User: The target is a Nudix hydrolase domain-containing protein from Kickxellaceae: MSAATVRVGVGCFVTMRKEGETYFLIGQRKGSHGSGTWGLPGGHLEVGESWSVCAQREVLEECGVELLSELVHVGTTNSIFSDNVPTKHYITLYMAPKAPAFKGSVRLMEPDKCSQWIWVSWKELVDGKAALYRDACNDGASKSWEPLVLEPLFLPLKNLINQFGSKSPFDTSHADS

The starting design is a 71-residue minibinder: METKEEQLRREVKEFLKKRLGKEYTNEELFEIHDEMMKIVARYFPADDTQNAEARMTARDIFLEFVREVRR

Backbone model:
């Protein structure tokens, strides 16, 4: 793809609830752009795809799970990677399920592109530190029993946090439930 | 009446309680963790929509066990 092109990405919250708290997946990126940063499952929007179809496809491809609930758009970021040569520029659409339901077990389907999936709360993401390490993968073994530092974040996710602050984009309390 | 989730918590706590009072290497802790996860799979198999929540519950209990055996 041309470096002069503004690209459209879709990021997706894969959620579950435990004891009244909503958790979602983030993964540590591996390989080329954004390597070592934490981000949501997602990828490029393809020609002819709806946002929901893109989100579901990327989640299945990357995490191995099938989302069972309707996905709704919860946010959009405009992210310019100025340090790249050539400059990369993404519009990222963020999708979240109406209810925390999926089929299958979370797996590391693309280990050359992501090193692990973990469950975090919105507060942990905003604070940049998971209080307890929560490996999400059936086949992943934890390498540490200590809290995990969630830094650095992938730029689009950092921009999303800046838009929402401490109020999560998918919590029903946040949506006036 | 005890739910399936409550039964899981009790069995995981009992499993780990039997293993208190000893120091473990990291390798031994991973082995105990793997055995604990077989308990989780009996209550909530991988295709159960509650599997992810159950695994997180067990892991939270396990992390407290790790803190205890390292004191």
């Amino acid at each position: 793809m041309s470096a002069a092109t503004v690209r459209v990405g879709v990021g997706c919250f894969v959620t579950m609830r435990k004891e009244g708290e909503t958790y979602f997946l983030i993964g540590q990126r591996k390989g080329s752009h954004g390597s070592g940063t934490w981000g949501l499952p997602g990828g490029h929007l393809e020609v002819g795809e709806s946002w929901s179809v893109c989100a579901q496809r990327e989640v299945l491809e990357e995490c191995g799970v099938e989302l069972l609930s309707e996905l709704v758009h919860v946010g959009t970021t405009n992210s310019i990677f100025s340090d790249n040569v050539p400059t990369k520029h993404y519009i990222t659409l963020y999708m979240a399920p109406k209810a925390p339901a999926f089929k299958g077990s979370v797996r590391l389907m693309e280990p050359d592109k992501c090193s692990q999936w973990i469950w975090v709360s919105w507060k942990e993401l905003v604070d940049g530190k998971a209080a307890l390490y929560r490996d999400a993968c059936n086949d992943g073994a934890s390498k540490s029993w200590e809290p995990l530092v969630l830094e650095p974040l992938f730029l689009p996710l950092k921009n999303l946090i800046n838009q929402f602050g401490s109020k999560s984009p998918f919590d029903t309390s946040h949506a006036d439930s | 009446m005890e739910t399936k989730e409550e039964q899981l918590r009790r069995e995981v706590k009992e499993f780990l309680k039997k293993r208190l009072g000893k120091e473990y290497t990291n390798e031994e802790l991973f082995e105990i963790h793997d055995e604990m996860m077989k308990i989780v799979a009996r209550y909530f198999p991988a295709d159960d929509t509650q599997n992810a929540e159950a695994r997180m519950t067990a892991r939270d209990i396990f992390l407290e066990f790790v803190r205890e055996v390292r004191r």

Where does it sit?

Model: Its helix 3 lies against the target's strand residues M16, K18, Y23 and W119 and the loops around F102 and R134. Helices 2 and 3 both meet the target's W145. Every structure here is computed, and every binding outcome is deduced from those models, not measured.

User: What do T49I and A52L do?

Model: They are predicted to be harmful. Binder A52 rests on target F102, which T49 only grazes. With both enlarged, the binder has no reliable placement, perhaps because of crowding.

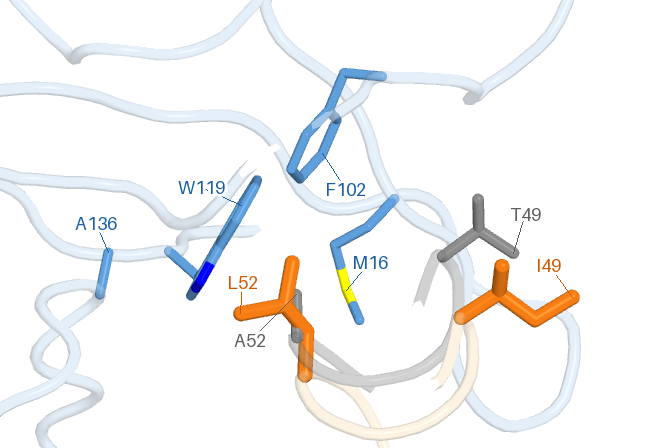
A52L and T49I near target F102 and W119, with old side chains gray, new ones orange and target residues blue. The close-ups each come from a single predicted structure, whose polar contacts are dashed; some don't hold up in repeat predictions, and the text doesn't count them.

User: What about R55T, M56W and L63I?

Model: This variant is predicted to be harmful. Binder R55 hydrogen-bonds to target C137 and N138, M56 nestles among target M16, K18, Y23, W119 and R134, and L63 touches target L132 and W145. The new pose is uncertain; tryptophan may not fit where flexible methionine does.

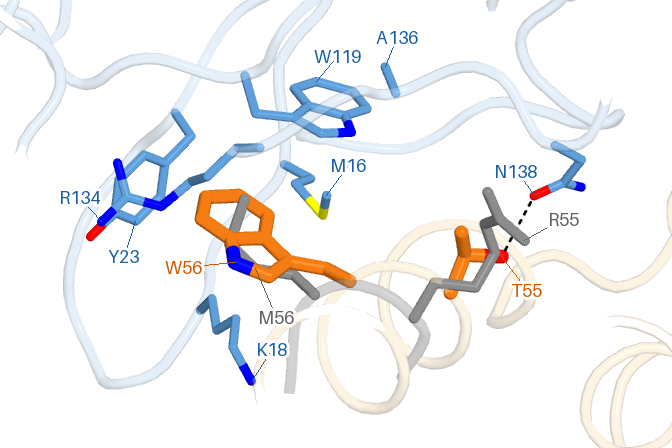
M56W and R55T with target Y23, W119, R134 and N138.

User: And T49M, R55K and T57W?

Model: These are predicted to be harmful, leaving no dependable pose. Binder T49 and T57 only brush the target, so have little to lose, but lysine may not reproduce R55's hydrogen bonds. The added bulk could also matter.

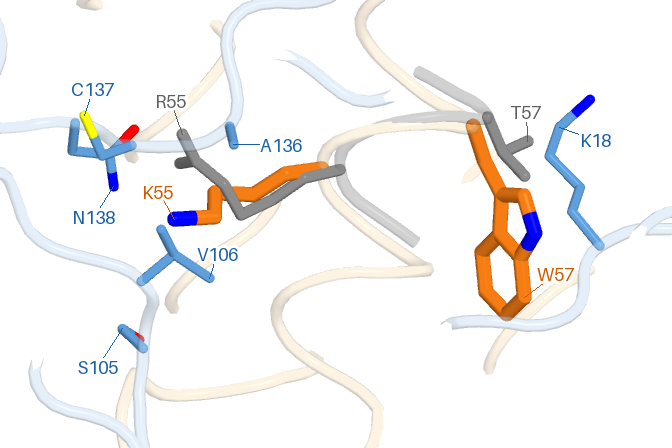
R55K and T57W with target K18, C137 and N138.

User: How do F30Y, A52M and E53D fare?

Model: The prediction is that they are harmful. Binder F30 lies against target S142, K143 and W145, A52 against F102, and E53 against K18. The variant cannot be placed with confidence, so contacts do not reveal the cause.

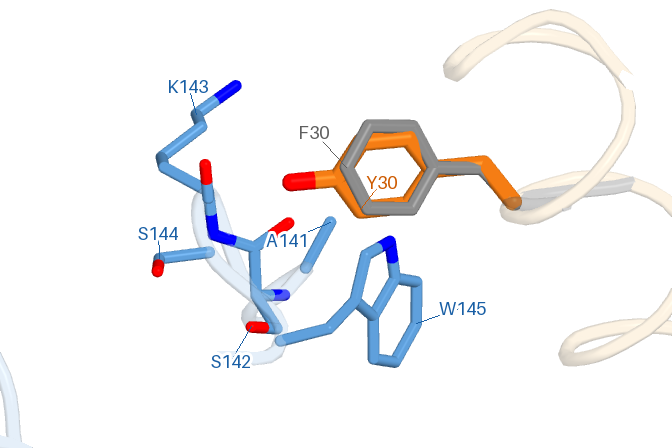
F30Y overlaid on the earlier pose, beside target S142, K143 and W145.

User: What about A52G, R59K and D60E?

Model: They are predicted to be harmful despite preserving charge. Binder R59 hydrogen-bonds to target Y133 and S142, while D60 forms salt bridges with target K18 and R134. No clear pose emerges. Side-chain geometry may matter, and glycine may loosen the helix.

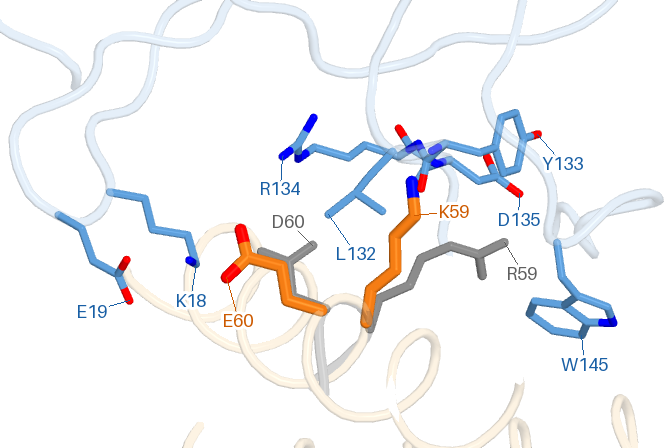
R59K and D60E overlaid on the earlier pose, with target K18, Y133 and R134.

User: And E53P with M56E?

Model: The pair is predicted to be harmful, and its placement is unresolved. Glutamate would put a charge in the largely hydrophobic pocket around binder M56, while proline could distort the helix beside target K18.

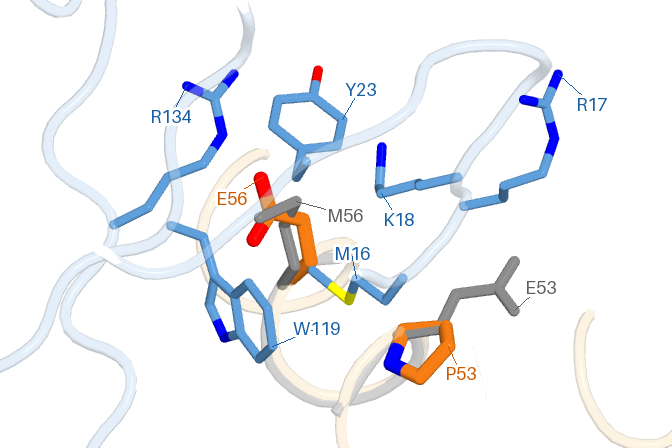
M56E and E53P overlaid on the earlier pose, with target M16, K18 and W119.

User: What happens with R9H, L29F and R59Q?

Model: This set is predicted to be harmful, so the starting sequence remains the working design. Binder R9 pairs with target E19, and L29 and R59 both touch target W145. The new arrangement is uncertain, but losing both arginines plausibly costs polar contacts.

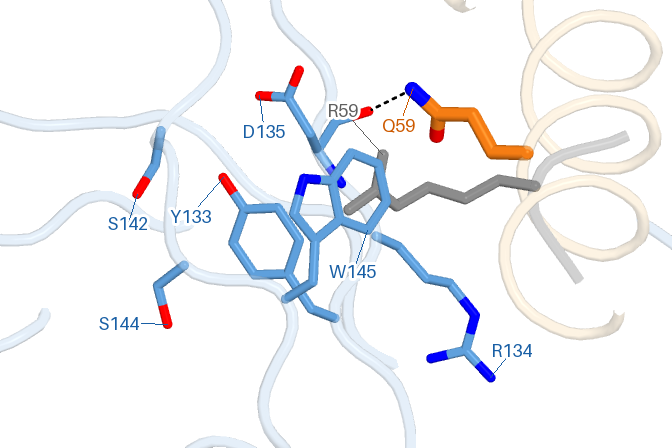
R59Q with target Y133, S142 and W145.

User: And R59F, F62Y and L63A?

Model: They are predicted to be harmful. All three original residues lean on target W145, and the variant lacks a trustworthy pose. Phenylalanine cannot supply arginine's hydrogen bonds and alanine covers less than leucine; either might contribute.

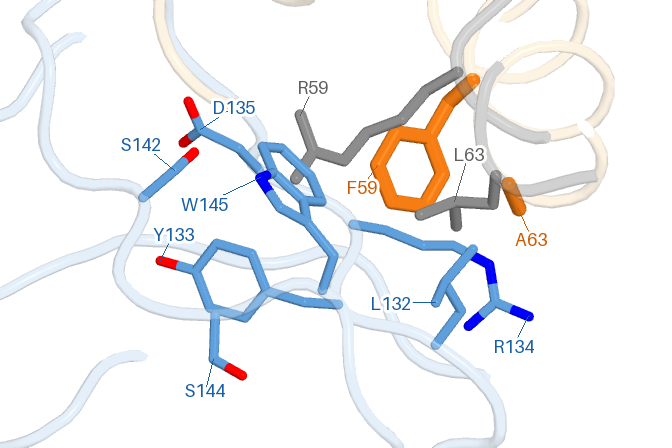
R59F and L63A with target L132, Y133 and W145.

User: What about N26E, E53Y and T57V?

Model: These are predicted to be helpful, and all enter the working design. Binder E26 hydrogen-bonds to target W145, which N26 only grazes. Y53 keeps the contact with target K18 and adds M16, while V57 settles against K18. Covering methionine and lysine's hydrocarbon stem may help, though no mutation is isolated.

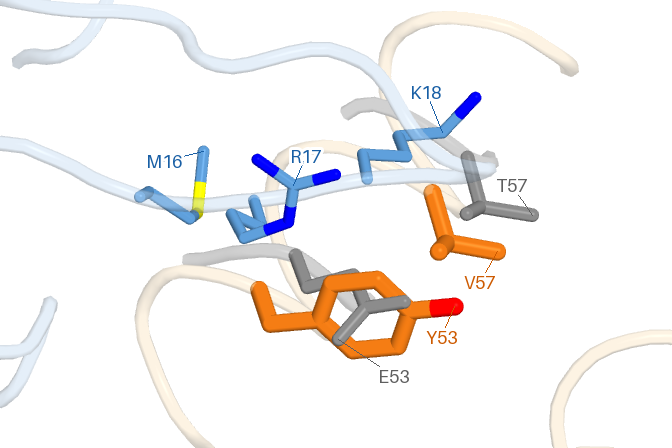
E53Y and T57V with target M16, R17 and K18.

User: What do E26A, A46L and L63N do?

Model: They are predicted to be very harmful, with no credible pose. Alanine cannot keep binder E26's hydrogen bond to target W145, and asparagine may cover target L132 and W145 poorly. Binder A46 only skims target G104 and S105, so leucine's effect there is unclear.

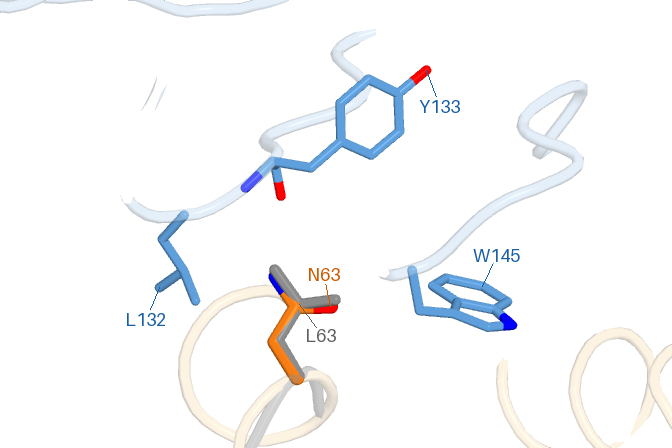
L63N overlaid on the earlier pose, with target L132, Y133 and W145.

User: And A46G with N51T?

Model: This pair is predicted to be very helpful and joins the working design. The old residues only graze the target around S105, and neither replacement makes a lasting contact. Instead, binder D47 gains packing and a backbone-to-backbone hydrogen bond with target G104, plus a bond to S105's backbone. The mutations may let the binder's loop settle differently.

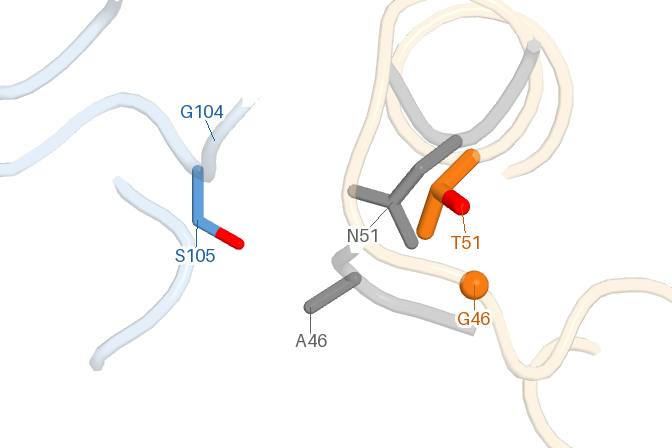
A46G and N51T with target G104 and S105.

User: How do M56E, R59A and F62Y fare?

Model: They are predicted to be very harmful. Binder M56 fills its pocket, R59 now bonds to the backbone of target Y133 and S144, and F62 touches target W145. The variant has no settled placement; burying a charge and removing those bonds are plausible causes.

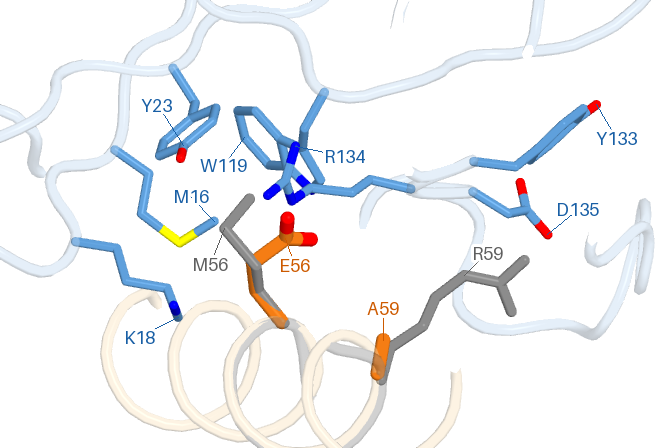
M56E and R59A overlaid on the earlier pose, with target Y23, W119 and Y133.

User: What about T49S, L63Q and E64P?

Model: Together they are predicted to be helpful and are carried forward. Binder S49 keeps threonine's hydrogen bonds to target F102's backbone and adds contact with A101. Q63 gives up target W145 but retains L132 and bonds to Y133's backbone, which its amide may be well placed to reach. Binder R70 gains contact with target W145. Position 64 has no steady target contact before or after, so proline's role is unexplained.

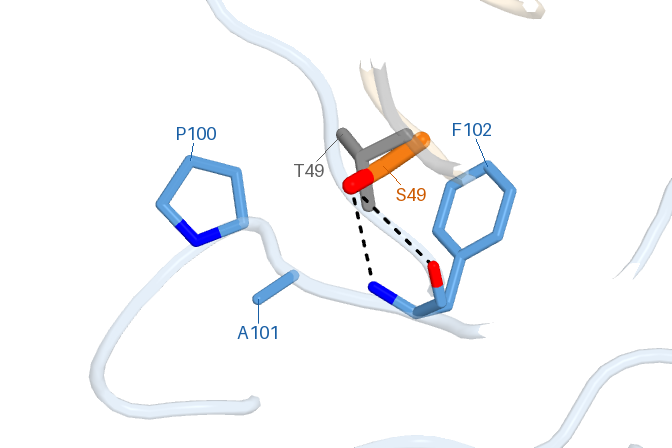
T49S with target P100, A101 and F102.

User: And R9Q, F30L and Q63K?

Model: This variant is predicted to be harmful. Binder Q9 loses the salt bridge to target E19, and L30 keeps target W145 but loses K143. K63 touches target A131 in place of L132 and Y133. Any of these losses could account for the decline.

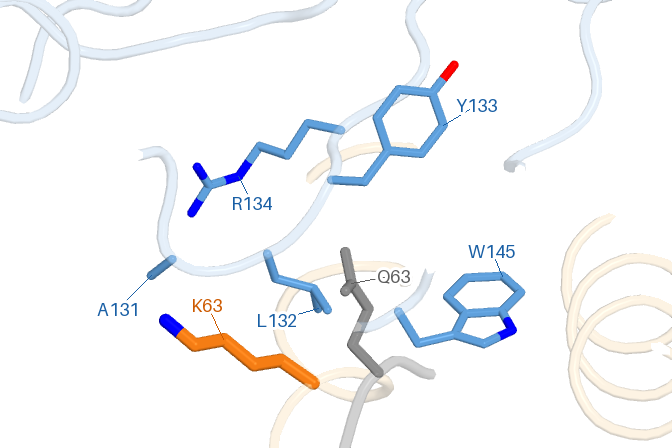
Q63K with target A131, L132 and Y133.

User: What happens with D47L, R59E and F62Y?

Model: They are predicted to be very harmful, leaving the pose in doubt. Binder D47 hydrogen-bonds to target G104 and S105, and leucine's side chain cannot make such bonds. Binder R59 now only skims the target, though glutamate there might repel target D135. F62Y adds a hydroxyl to a ring resting on target W145.

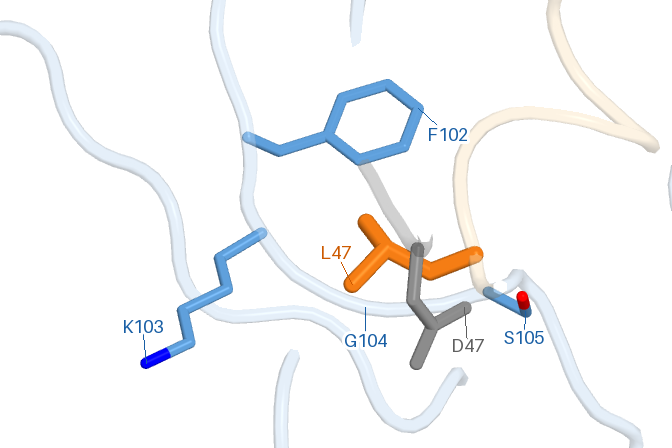
D47L overlaid on the earlier pose, with target G104 and S105.

User: And F30Q, D48Y and A52I?

Model: These are predicted to be very harmful, with no reliable placement. Binder F30 covers target K143 and W145, D48 brushes target F102 to G104, and A52 sits against F102. Lost aromatic packing or crowding near that loop could be responsible.

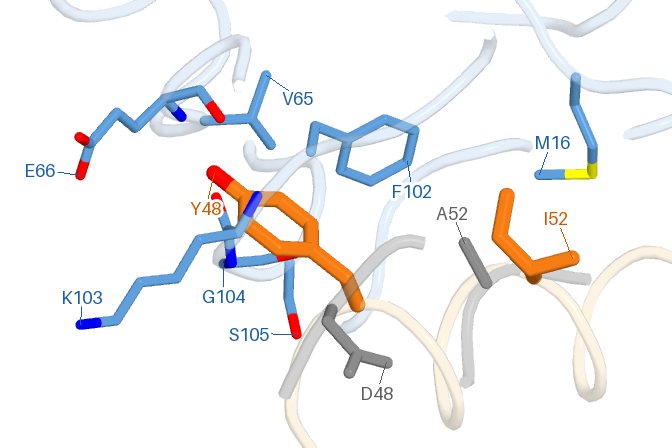
D48Y and A52I overlaid on the earlier pose, with target F102, K103 and G104.

User: Which design comes out best?

Model: The working design with N26E, A46G, T49S, N51T, E53Y, T57V, L63Q and E64P. Together these are predicted to be very helpful relative to the start, and the interface is modelled with confidence.

Its sequence is: METKEEQLRREVKEFLKKRLGKEYTEEELFEIHDEMMKIVARYFPGDDSQTAYARMVARDIFQPFVREVRR

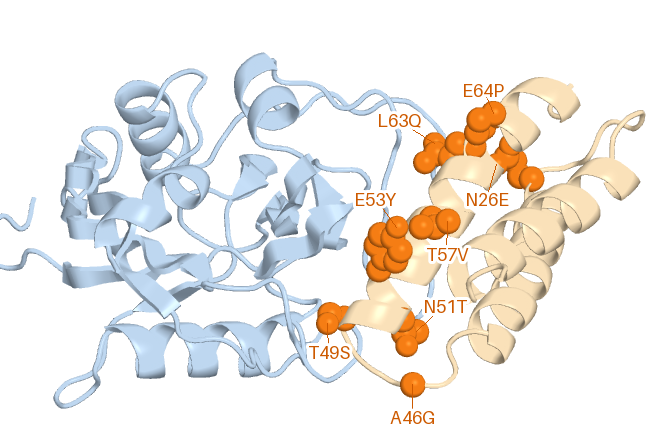
The final complex, with the target pale blue, the binder pale orange and mutated side chains as orange spheres.

User: What does this target want from a binder?

Model: The predictions favor flexible, hydrophobic M56 in the pocket by target Y23 and W119, with aromatic Y53 and nonpolar V57 over target K18, and acidic D60 pairing with target K18 and R134. Around target W145, they favor packing from binder F30, H33, F62 and V66, plus a hydrogen bond from E26.

They also favor polar residues that meet the target's loop backbones: binder D47 at G104 and S105, S49 at F102, R55 at C137, and Q63 at Y133. Binder R9 and R70 supply positive charges for target E19 and E146.

The predictions disfavor variants that replace small A52, put charge or bulk at 56, or change F30, R55, R59 or F62, even conservatively. Because the mutations come in groups, these are changes to avoid provisionally, with no single one shown to be the cause.